User: What surface does this antibody Fv cover on its target, a putative transcription factor from Gammaproteobacteria?

Target: MVEPEQIKKAFGEVLREERLKAGLSQERLALQCGIDRTFVSMLERGLRQPSLVTLFVVSKELSLSPSELLDQVLADLVNRKALPP

Starting Fv: VH: EVQLQESGPSLVKPSQTLSLTCSVTGDSLASKHLSWIRKFPGNKLEYMGYINSYGVINYHPSLKSRISITRDTSKNQHYLQLSSVTTEDTATYYCANLKSGYWGEGTLVTVSA VL: DIVLTQSPATLSVTPGDSVSLSCRASQSIRNKLHWYQQKSHESPRLLIKYVFIRASGIPSRFSGSGSGTDFTLSINSVETEDFGMYFCQQSEANIATFGGGTKLEIK

Predicted starting complex, target first:
């Protein structure tokens, strides 16, 4: 139903938006999360899928619960018409 | 369970500084990102500003010259100061985490001579 | 500022009626539109986030629709506990804004 590429793109867009609203560079977010800056860049571009652990770690550093971050991903998927409302 | 509670004087004289405290209990994530919102007589809501988990602060442009938002993470408290108040600043003041949807109970502040 | 215009200002209904509340943005806010309920002497309560997603504990009679600049909150079969104020709020800009509200009152 929802293609993996669409999920990766939606997650990447949400991650980038929340990072920018937090005032963080990719490098600063990566440092805070304990992950590689290149991985953050690839996540934001939809080139890598996040693990569940990655979801928990990045949401914590963005001051969101994992469910709040996922709600944004779901909303983005609806906006892309990849998921019905 | 997250709880937000505003406290401070309910009456302030014109030209003085309004000072409010928001105390946060429960989830420490809610204590790291906080917004201040006020509700005027007549039910108009105005977003005043926020401080995020990294200490970045943004103020509504109309208040920028007289608003200060600060916090003390060791006490899980956030502070609002609004200088040079007039009767037009009479409102119910709320602290909130808009990302999670948690709001304080609100505190009415009346500005009157 | 992004201006949110809510209509009607007041909506008088009998319990059991179904209603729709409008929120229009002065520019596109994509899907960043949220709905709040505020009853007398209470704090605002989040109802719907991101146009469609009901907040936890919100009954299914509340639903949202719209995109871009035009948004609707629908209440199917209004109950007595639903009377109060309803506000929309946008999170597209760094500085949030709220609509002027719609008062839902008993006819």
């Amino acid at each position: 139903m929802v293609e993996p590429e669409q999920i990766k793109k939606a997650f990447g867009e949400v991650l980038r938006e929340e990072r920018l609203k937090a005032g963080l560079s990719q490098e600063r977010l990566a440092l805070q999360c304990g992950i590689d800056r290149t991985f953050v860049s690839m996540l934001e571009r939809g080139l890598r899928q996040p693990s569940l652990v990655t979801l928990f770690v990045v949401s914590k550093e963005l001051s969101l619960s994992p469910s709040e971050l996922l709600d944004q991903v779901l909303a983005d998927l609806v906006n892309r018409k990849a998921l019905p409302p | 369970e997250v709880q937000l509670q505003e406290s401070g004087p309910s009456l302030v004289k014109p030209s003085q500084t309004l000072s409010l405290t928001c105390s946060v209990t429960g989830d420490s994530l809610a204590s790291k990102h906080l917004s201040w919102i006020r509700k005027f007589p007549g039910n108009k809501l105005e977003y005043m500003g926020y401080i995020n988990s990294y200490g970045v602060i943004n103020y509504h442009p109309s208040l920028k010259s007289r608003i200060s938002i600060t916090r003390d993470t060791s006490k899980n408290q956030h502070y609002l100061q609004l200088s040079s108040v007039t009767t037009e600043d009479t409102a119910t003041y709320y602290c909130a985490n808009l990302k999670s949807g948690y709001w304080g109970e609100g505190t009415l502040v009346t500005v009157s001579a | 500022d992004i201006v949110l215009t809510q209509s009607p200002a007041t909506l008088s209904v009998t319990p059991g009626d179904s209603v729709s509340l409008s929120c229009r943005a002065s520019q596109s806010i994509r899907n960043k539109l949220h709905w709040y309920q505020q009853k007398s002497h209470e704090s605002p309560r989040l109802l719907i986030k991101y146009v469609f997603i009901r907040a936890s504990g919100i009954p299914s009679r509340f639903s949202g629709s719209g995109s871009g600049t035009d948004f609707t909150l629908s209440i199917n079969s209004v109950e007595t506990e639903d009377f109060g104020m309803y506000f929309c709020q946008q999170s597209e800009a760094n500085i949030a804004t709220f609509g002027g509200g719609t008062k839902l009152e008993i006819k």

Expert: It covers a largely helical surface, including the target's acidic E17, E18, E61 and D71, the loop around S63 and L64, and a nonpolar patch around A75 and V78. Numbering runs sequentially along each chain, not by an antibody scheme. All structures and binding effects here are computed, with none tested by experiment.

User: What happens with light-chain R30V and I53V? R30 forms a salt bridge with target E17, and I53 rests against target D71.

Expert: Predicted binding is sharply reduced. V53 still meets D71, but V30 only grazes target N79. Losing the charge pair with E17 is the likely cost, though the mutations are not separated.

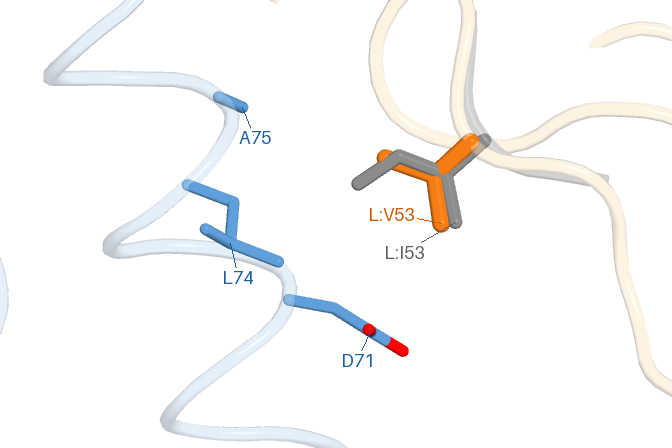
Light-chain I53V near target D71, L74 and A75, with the old side chain gray, the new one orange and target residues blue. Here and below, any dashes link polar atoms that lie close in one sampled model; only those that persist from model to model count as bonds in the text.

User: And light-chain K32H, K49H and I53L? The lysines pair with target E17 and D71 respectively, and I53 touches D71.

Expert: This variant comes out behind in the prediction. H32 hardly reaches E17, H49 hydrogen-bonds to D71, and L53 keeps its contact. Histidine is shorter than lysine and mostly neutral, so it probably serves these carboxylates less well.

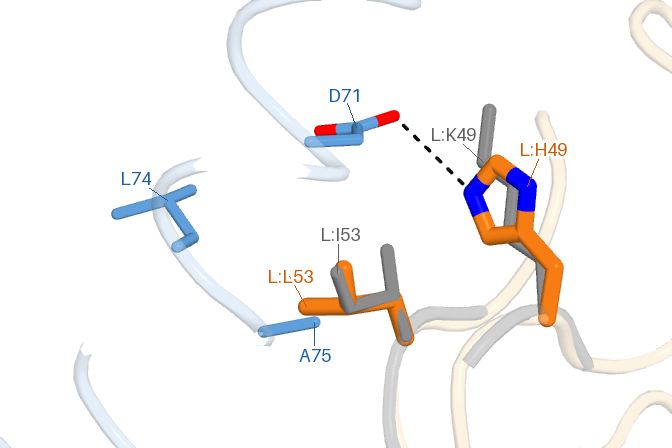
Light-chain K49H and I53L beside target D71, L74 and A75.

User: Heavy-chain L29 lies against target S63, and heavy-chain S100 skims target E68. What about L29M with S100I?

Expert: Predicted binding is essentially unchanged. M29 extends to target L64, I100 leans on E68, and heavy-chain K32 meets S63. Extra contact alone is apparently not enough.

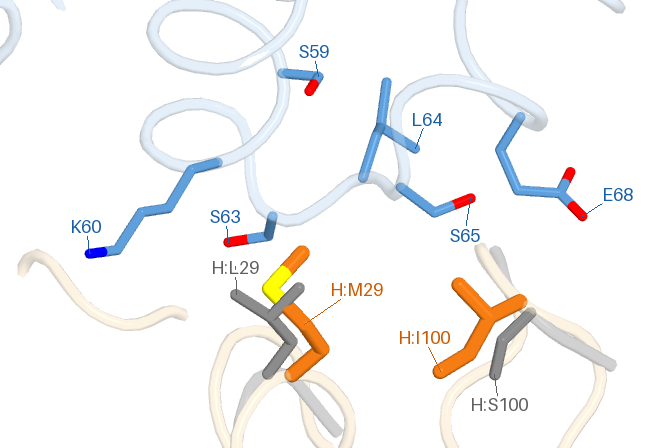
Heavy-chain L29M and S100I near target S63, L64, S65 and E68.

User: How about heavy-chain L34I and K99Y with light-chain I53M? L34 makes no lasting contact, K99 pairs with target E18 and touches L64, and I53 meets target D71.

Expert: Predicted affinity is higher, and this variant becomes the current lead. Y99 hydrogen-bonds to E18 and lies against target E18, L64 and E68, while M53 spreads over target D71, L74 and A75. I34 stays off the interface, and heavy-chain L29 and K32 gain contacts along the target's S63 loop. Tyrosine plausibly helps by combining a broad ring with a polar tip, but no mutation is isolated.

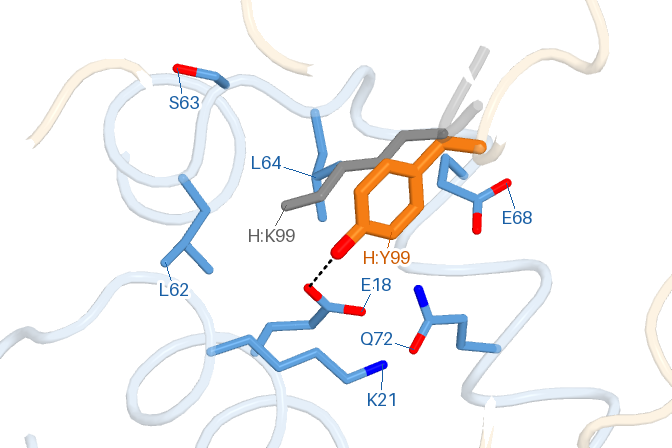
Heavy-chain K99Y among target E18, L64 and E68.

User: What of heavy-chain L29S with light-chain N31L and F52Y? On the target, L29 covers S63 through S65, N31 hydrogen-bonds to the A75 backbone, and F52 touches A75, V78 and P85.

Expert: They are expected to hurt badly. S29 loses contact, L31 shifts to target N79, and Y52 retains only V78. Heavy-chain H33 also loses its hydrogen bonds to the target backbone. Leucine cannot replace the amide's hydrogen bond, and a hydroxyl may suit the nonpolar patch poorly, but the blame cannot be divided.

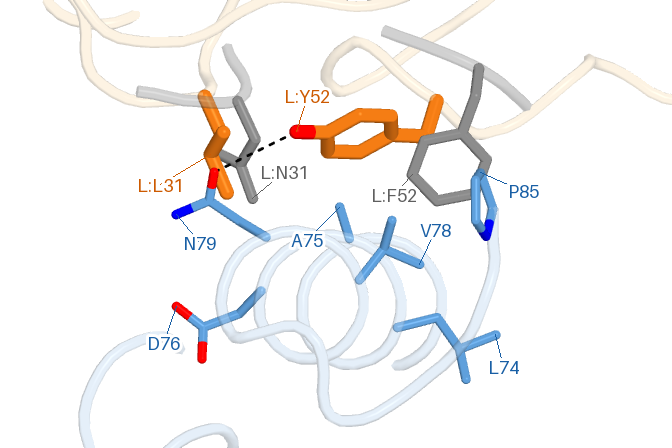
Light-chain F52Y and N31L around target A75, V78, N79 and P85.

User: Suppose the current lead takes heavy-chain Y99K and light-chain N94P. Y99 spans target E18, L64 and E68, while N94 brushes target K21.

Expert: Predicted binding is reduced. K99 restores the E18 salt bridge and touches L64 but misses E68, and light-chain K49 loses its own pairing with E68. P94 has no stable contact. Charge seems not to replace the ring, although proline may contribute.

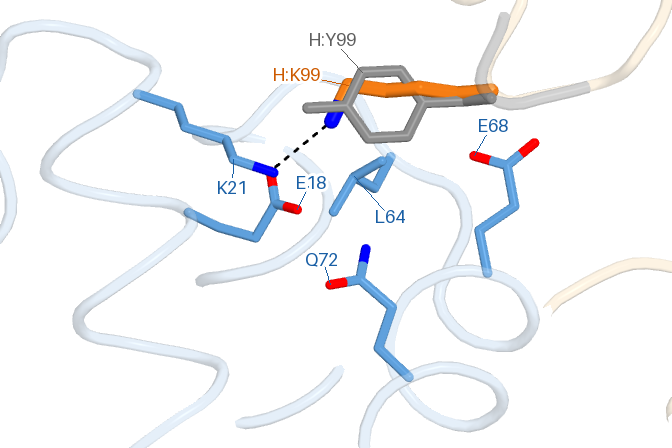
Heavy-chain Y99K near target E18, L64 and E68.

User: And heavy-chain Y54I with Y99N? Y54 lies on target A22 and L24 and hydrogen-bonds to E61, while Y99 bonds to target E18.

Expert: The variant falls far behind in the prediction. I54 keeps only L24, and N99 only target L64. Both replacements probably lack the reach to fill their sites and meet the glutamates.

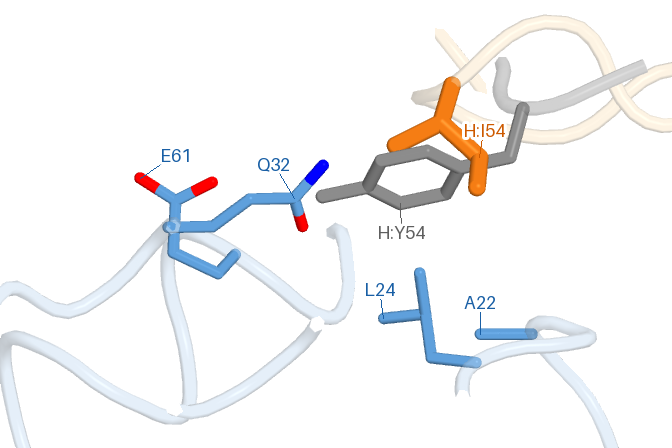
Heavy-chain Y54I beside target A22, L24 and E61.

User: Heavy-chain Y99F removes the hydroxyl that bonds to target E18. What does it do alongside light-chain N94S, where N94 grazes target K21?

Expert: The pair is predicted to diminish binding greatly. S94 still grazes K21, but F99 retains only target L64, and heavy-chain H33 loses its backbone hydrogen bonds. Since little changes at light-chain 94, the hydroxyl looks important, perhaps for holding the ring in place.

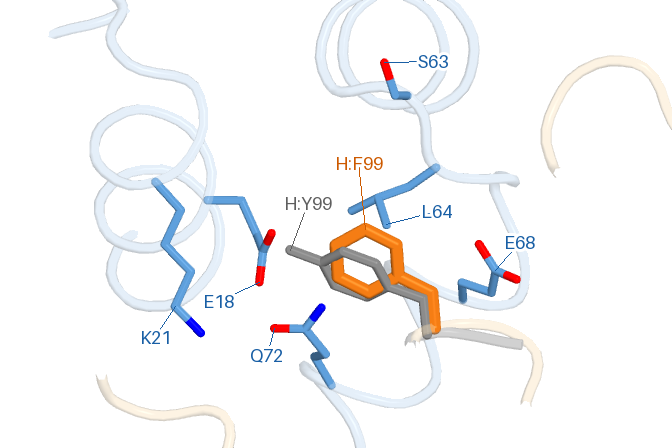
Heavy-chain Y99F near target E18, L64 and E68.

User: What about heavy-chain S53R, V56I and Y99R? On the target, S53 hydrogen-bonds to S63, V56 skims K21 through G23, and Y99 spans E18, L64 and E68.

Expert: Predicted affinity is lower. R53 pairs with target E61, I56 stays peripheral, and R99 pairs with E18, touches L64 and bonds to the target's L62 backbone. However, the E68 contact and heavy-chain H33's backbone bonds disappear. The arginines may gain salt bridges at the expense of the surrounding fit.

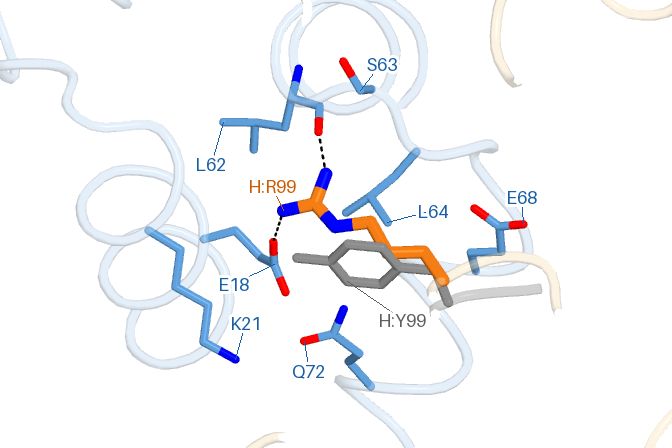
Heavy-chain Y99R among target E18, L62, L64 and E68.

User: And heavy-chain H33G and Y99N with light-chain K32N? H33 bonds to the backbone of target L62 and S63, Y99 to target E18, and K32 pairs with target E17.

Expert: Predicted binding is greatly reduced. G33 loses contact, N99 bonds to target E68 instead of E18, and N32 merely brushes target Q72. Heavy-chain L29 also leaves the target loop. Removing polar anchors from both chains is the likely cause.

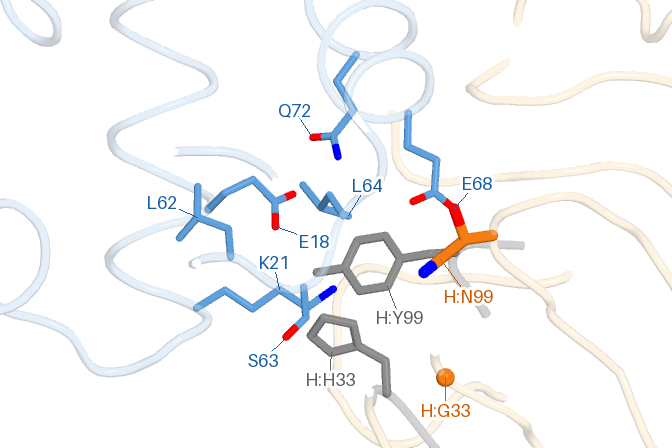
Heavy-chain Y99N and H33G near target E18, L62, S63 and E68.

User: How do heavy-chain S31A, H33N and S53G fare? S31 has no lasting contact, H33 bonds to the target's L62 and S63 backbone, and S53 bonds to S63.

Expert: Predicted affinity stays about level. A31 remains uninvolved and G53 hardly meets S63, but N33 keeps a hydrogen bond to the S63 backbone. Several contacts with target E68 also fade without evident cost. Asparagine seems to cover enough of histidine's role.

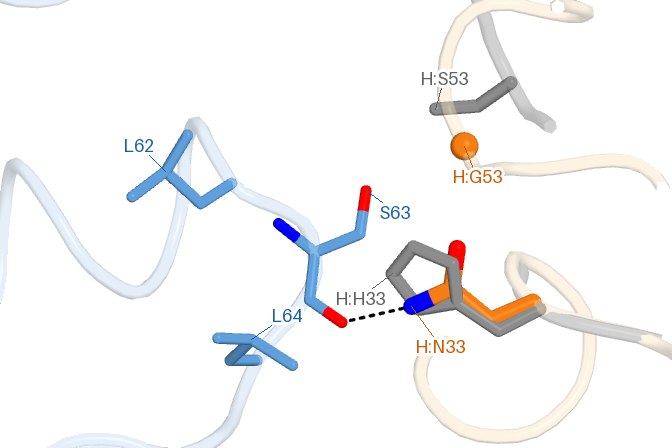
Heavy-chain H33N and S53G beside target L62, S63 and L64.

User: What about light-chain K49R, M53Y and N94Q? On the target, K49 pairs with E68 and D71, M53 covers D71, L74 and A75, and N94 grazes K21.

Expert: They are expected to hurt. R49 keeps the salt bridges and adds a hydrogen bond to target S67, Y53 covers the same residues, and Q94 loses contact. Light-chain N31 no longer rests on A75, and light-chain K32 nears the like-charged K21. Bulkier side chains may shift the fit, but the contacts give no clear explanation.

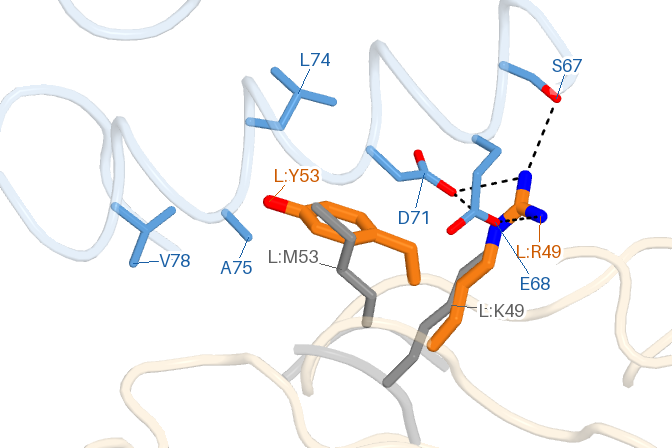
Light-chain M53Y and K49R near target S67, E68, D71, L74 and A75.

User: Neither light-chain V51 nor E92 contacts the target consistently. What do V51A and E92D do?

Expert: They are predicted to boost binding, making this variant the current lead. Neither new residue makes a lasting contact. Light-chain R30 gains target N79, while hydrogen bonds from light-chain Y50 to target Q72 and light-chain S91 to target K21 vanish. These contacts do not explain the gain, which may be an indirect effect on the loops.

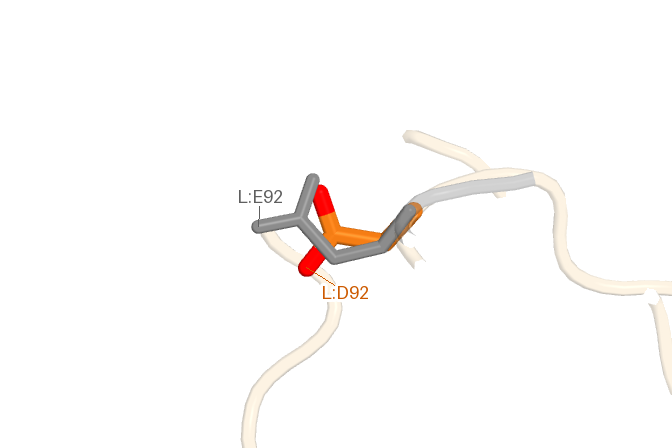
Light-chain E92D, with no target residue close enough to draw.

User: On this lead, what about heavy-chain H33N and S53G with light-chain A96L? H33 bonds to target L62 and S63, S53 to S63, and A96 has no regular contact.

Expert: Predicted binding is essentially unchanged. N33 again holds the S63 backbone, G53 only skims S63, and L96 stays off the interface. The retained hydrogen bond may suffice.

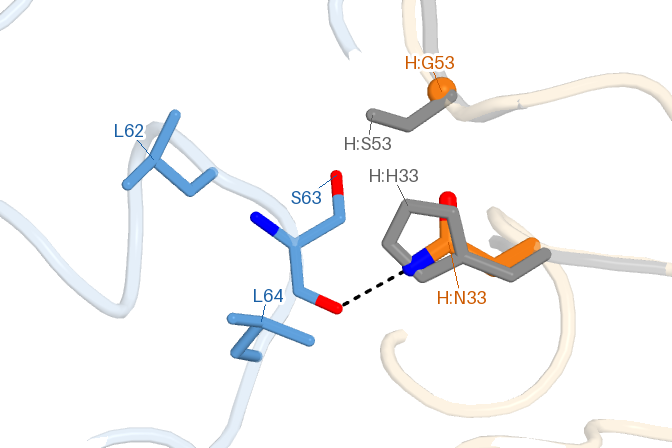
Heavy-chain H33N and S53G near target L62, S63 and L64.

User: And just heavy-chain S31A and S53G? Of those serines, only S53 engages the target, at S63.

Expert: The prediction shows no real difference. Neither A31 nor G53 holds a contact, so the serine's hydrogen bond appears dispensable.

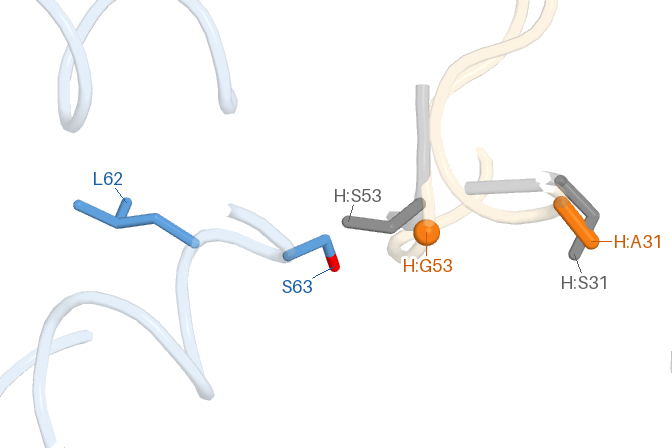
Heavy-chain S53G and S31A beside target L62 and S63.

User: What about light-chain M53I and N94A? M53 covers target D71, L74 and A75, and N94 brushes target K21.

Expert: Predicted affinity holds about steady. I53 keeps D71 and L74, A94 loses contact, and light-chain Y50 touches D71 and regains its bond to target Q72. This suggests that the earlier gain owes more to heavy-chain Y99 than to methionine.

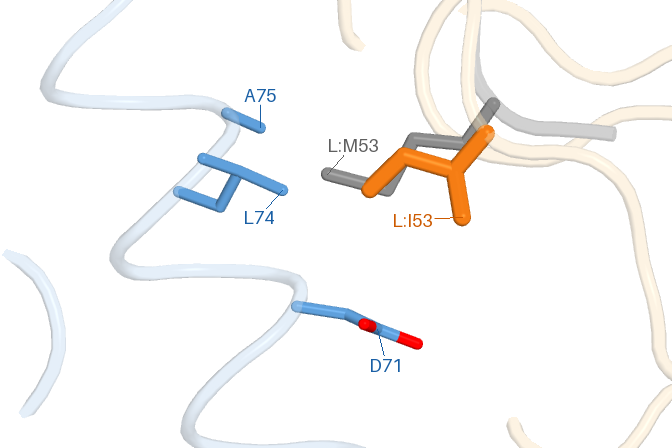
Light-chain M53I against target D71, L74 and A75.

User: And heavy-chain L29T with K32S? L29 covers target S63 through S65, and K32 touches S63.

Expert: The variant comes out about even in the prediction. T29 keeps only S63, and S32 hydrogen-bonds to it. Smaller residues seem tolerable here while they still meet the loop.

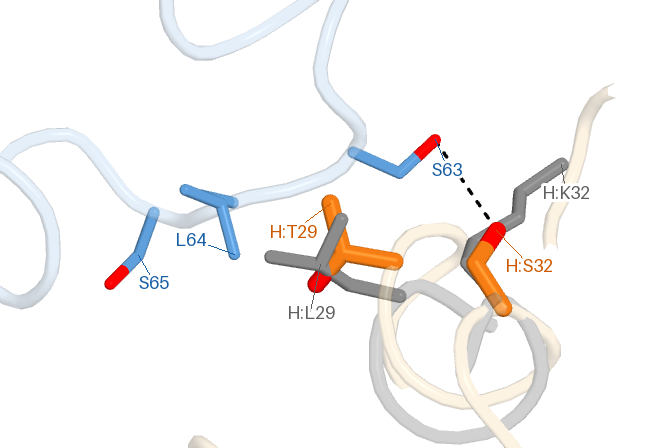
Heavy-chain L29T and K32S along target S63, L64 and S65.

User: Which design is best overall, and what does this target want?

Expert: The best carries heavy-chain L34I and K99Y with light-chain V51A, I53M and E92D. Its predicted binding is far better than the starting design's, and its interface is modeled with confidence.

Final Fv: VH: EVQLQESGPSLVKPSQTLSLTCSVTGDSLASKHISWIRKFPGNKLEYMGYINSYGVINYHPSLKSRISITRDTSKNQHYLQLSSVTTEDTATYYCANLYSGYWGEGTLVTVSA VL: DIVLTQSPATLSVTPGDSVSLSCRASQSIRNKLHWYQQKSHESPRLLIKYAFMRASGIPSRFSGSGSGTDFTLSINSVETEDFGMYFCQQSDANIATFGGGTKLEIK

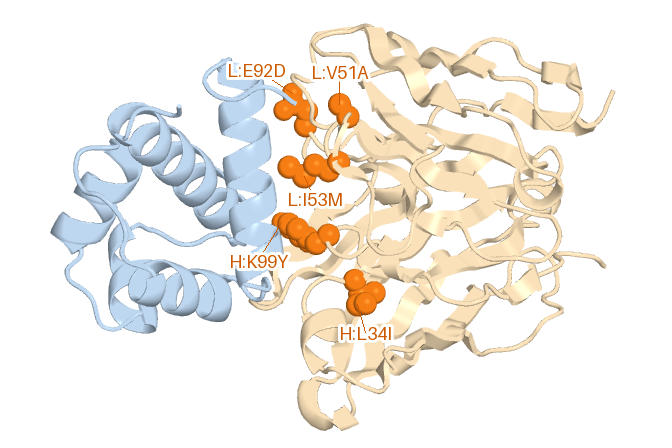
The final complex, with the target pale blue, the binder pale orange and side chains that differ from the start as orange spheres.

The predictions favor tyrosine at heavy-chain 99, with its hydroxyl on target E18 and its ring by target L64 and E68. They also favor heavy-chain Y54 at target A22, L24 and E61, and histidine or asparagine at heavy-chain 33 for the target's S63 backbone.

On the light chain, they favor positive R30, K32 and K49 facing target E17, E68 and D71. N31 bonds to the target's A75 backbone, while Y50, F52 and methionine or isoleucine at 53 cover the surrounding patch. Light-chain A51 and D92 are favored as a pair, for unclear reasons.

Heavy-chain 31 and 53 and light-chain 94 look tolerant of small residues. Although the evidence comes from combined mutations, the predictions argue against replacing either heavy-chain tyrosine, neutralizing those light-chain charges, or assuming that another salt bridge means a better fit.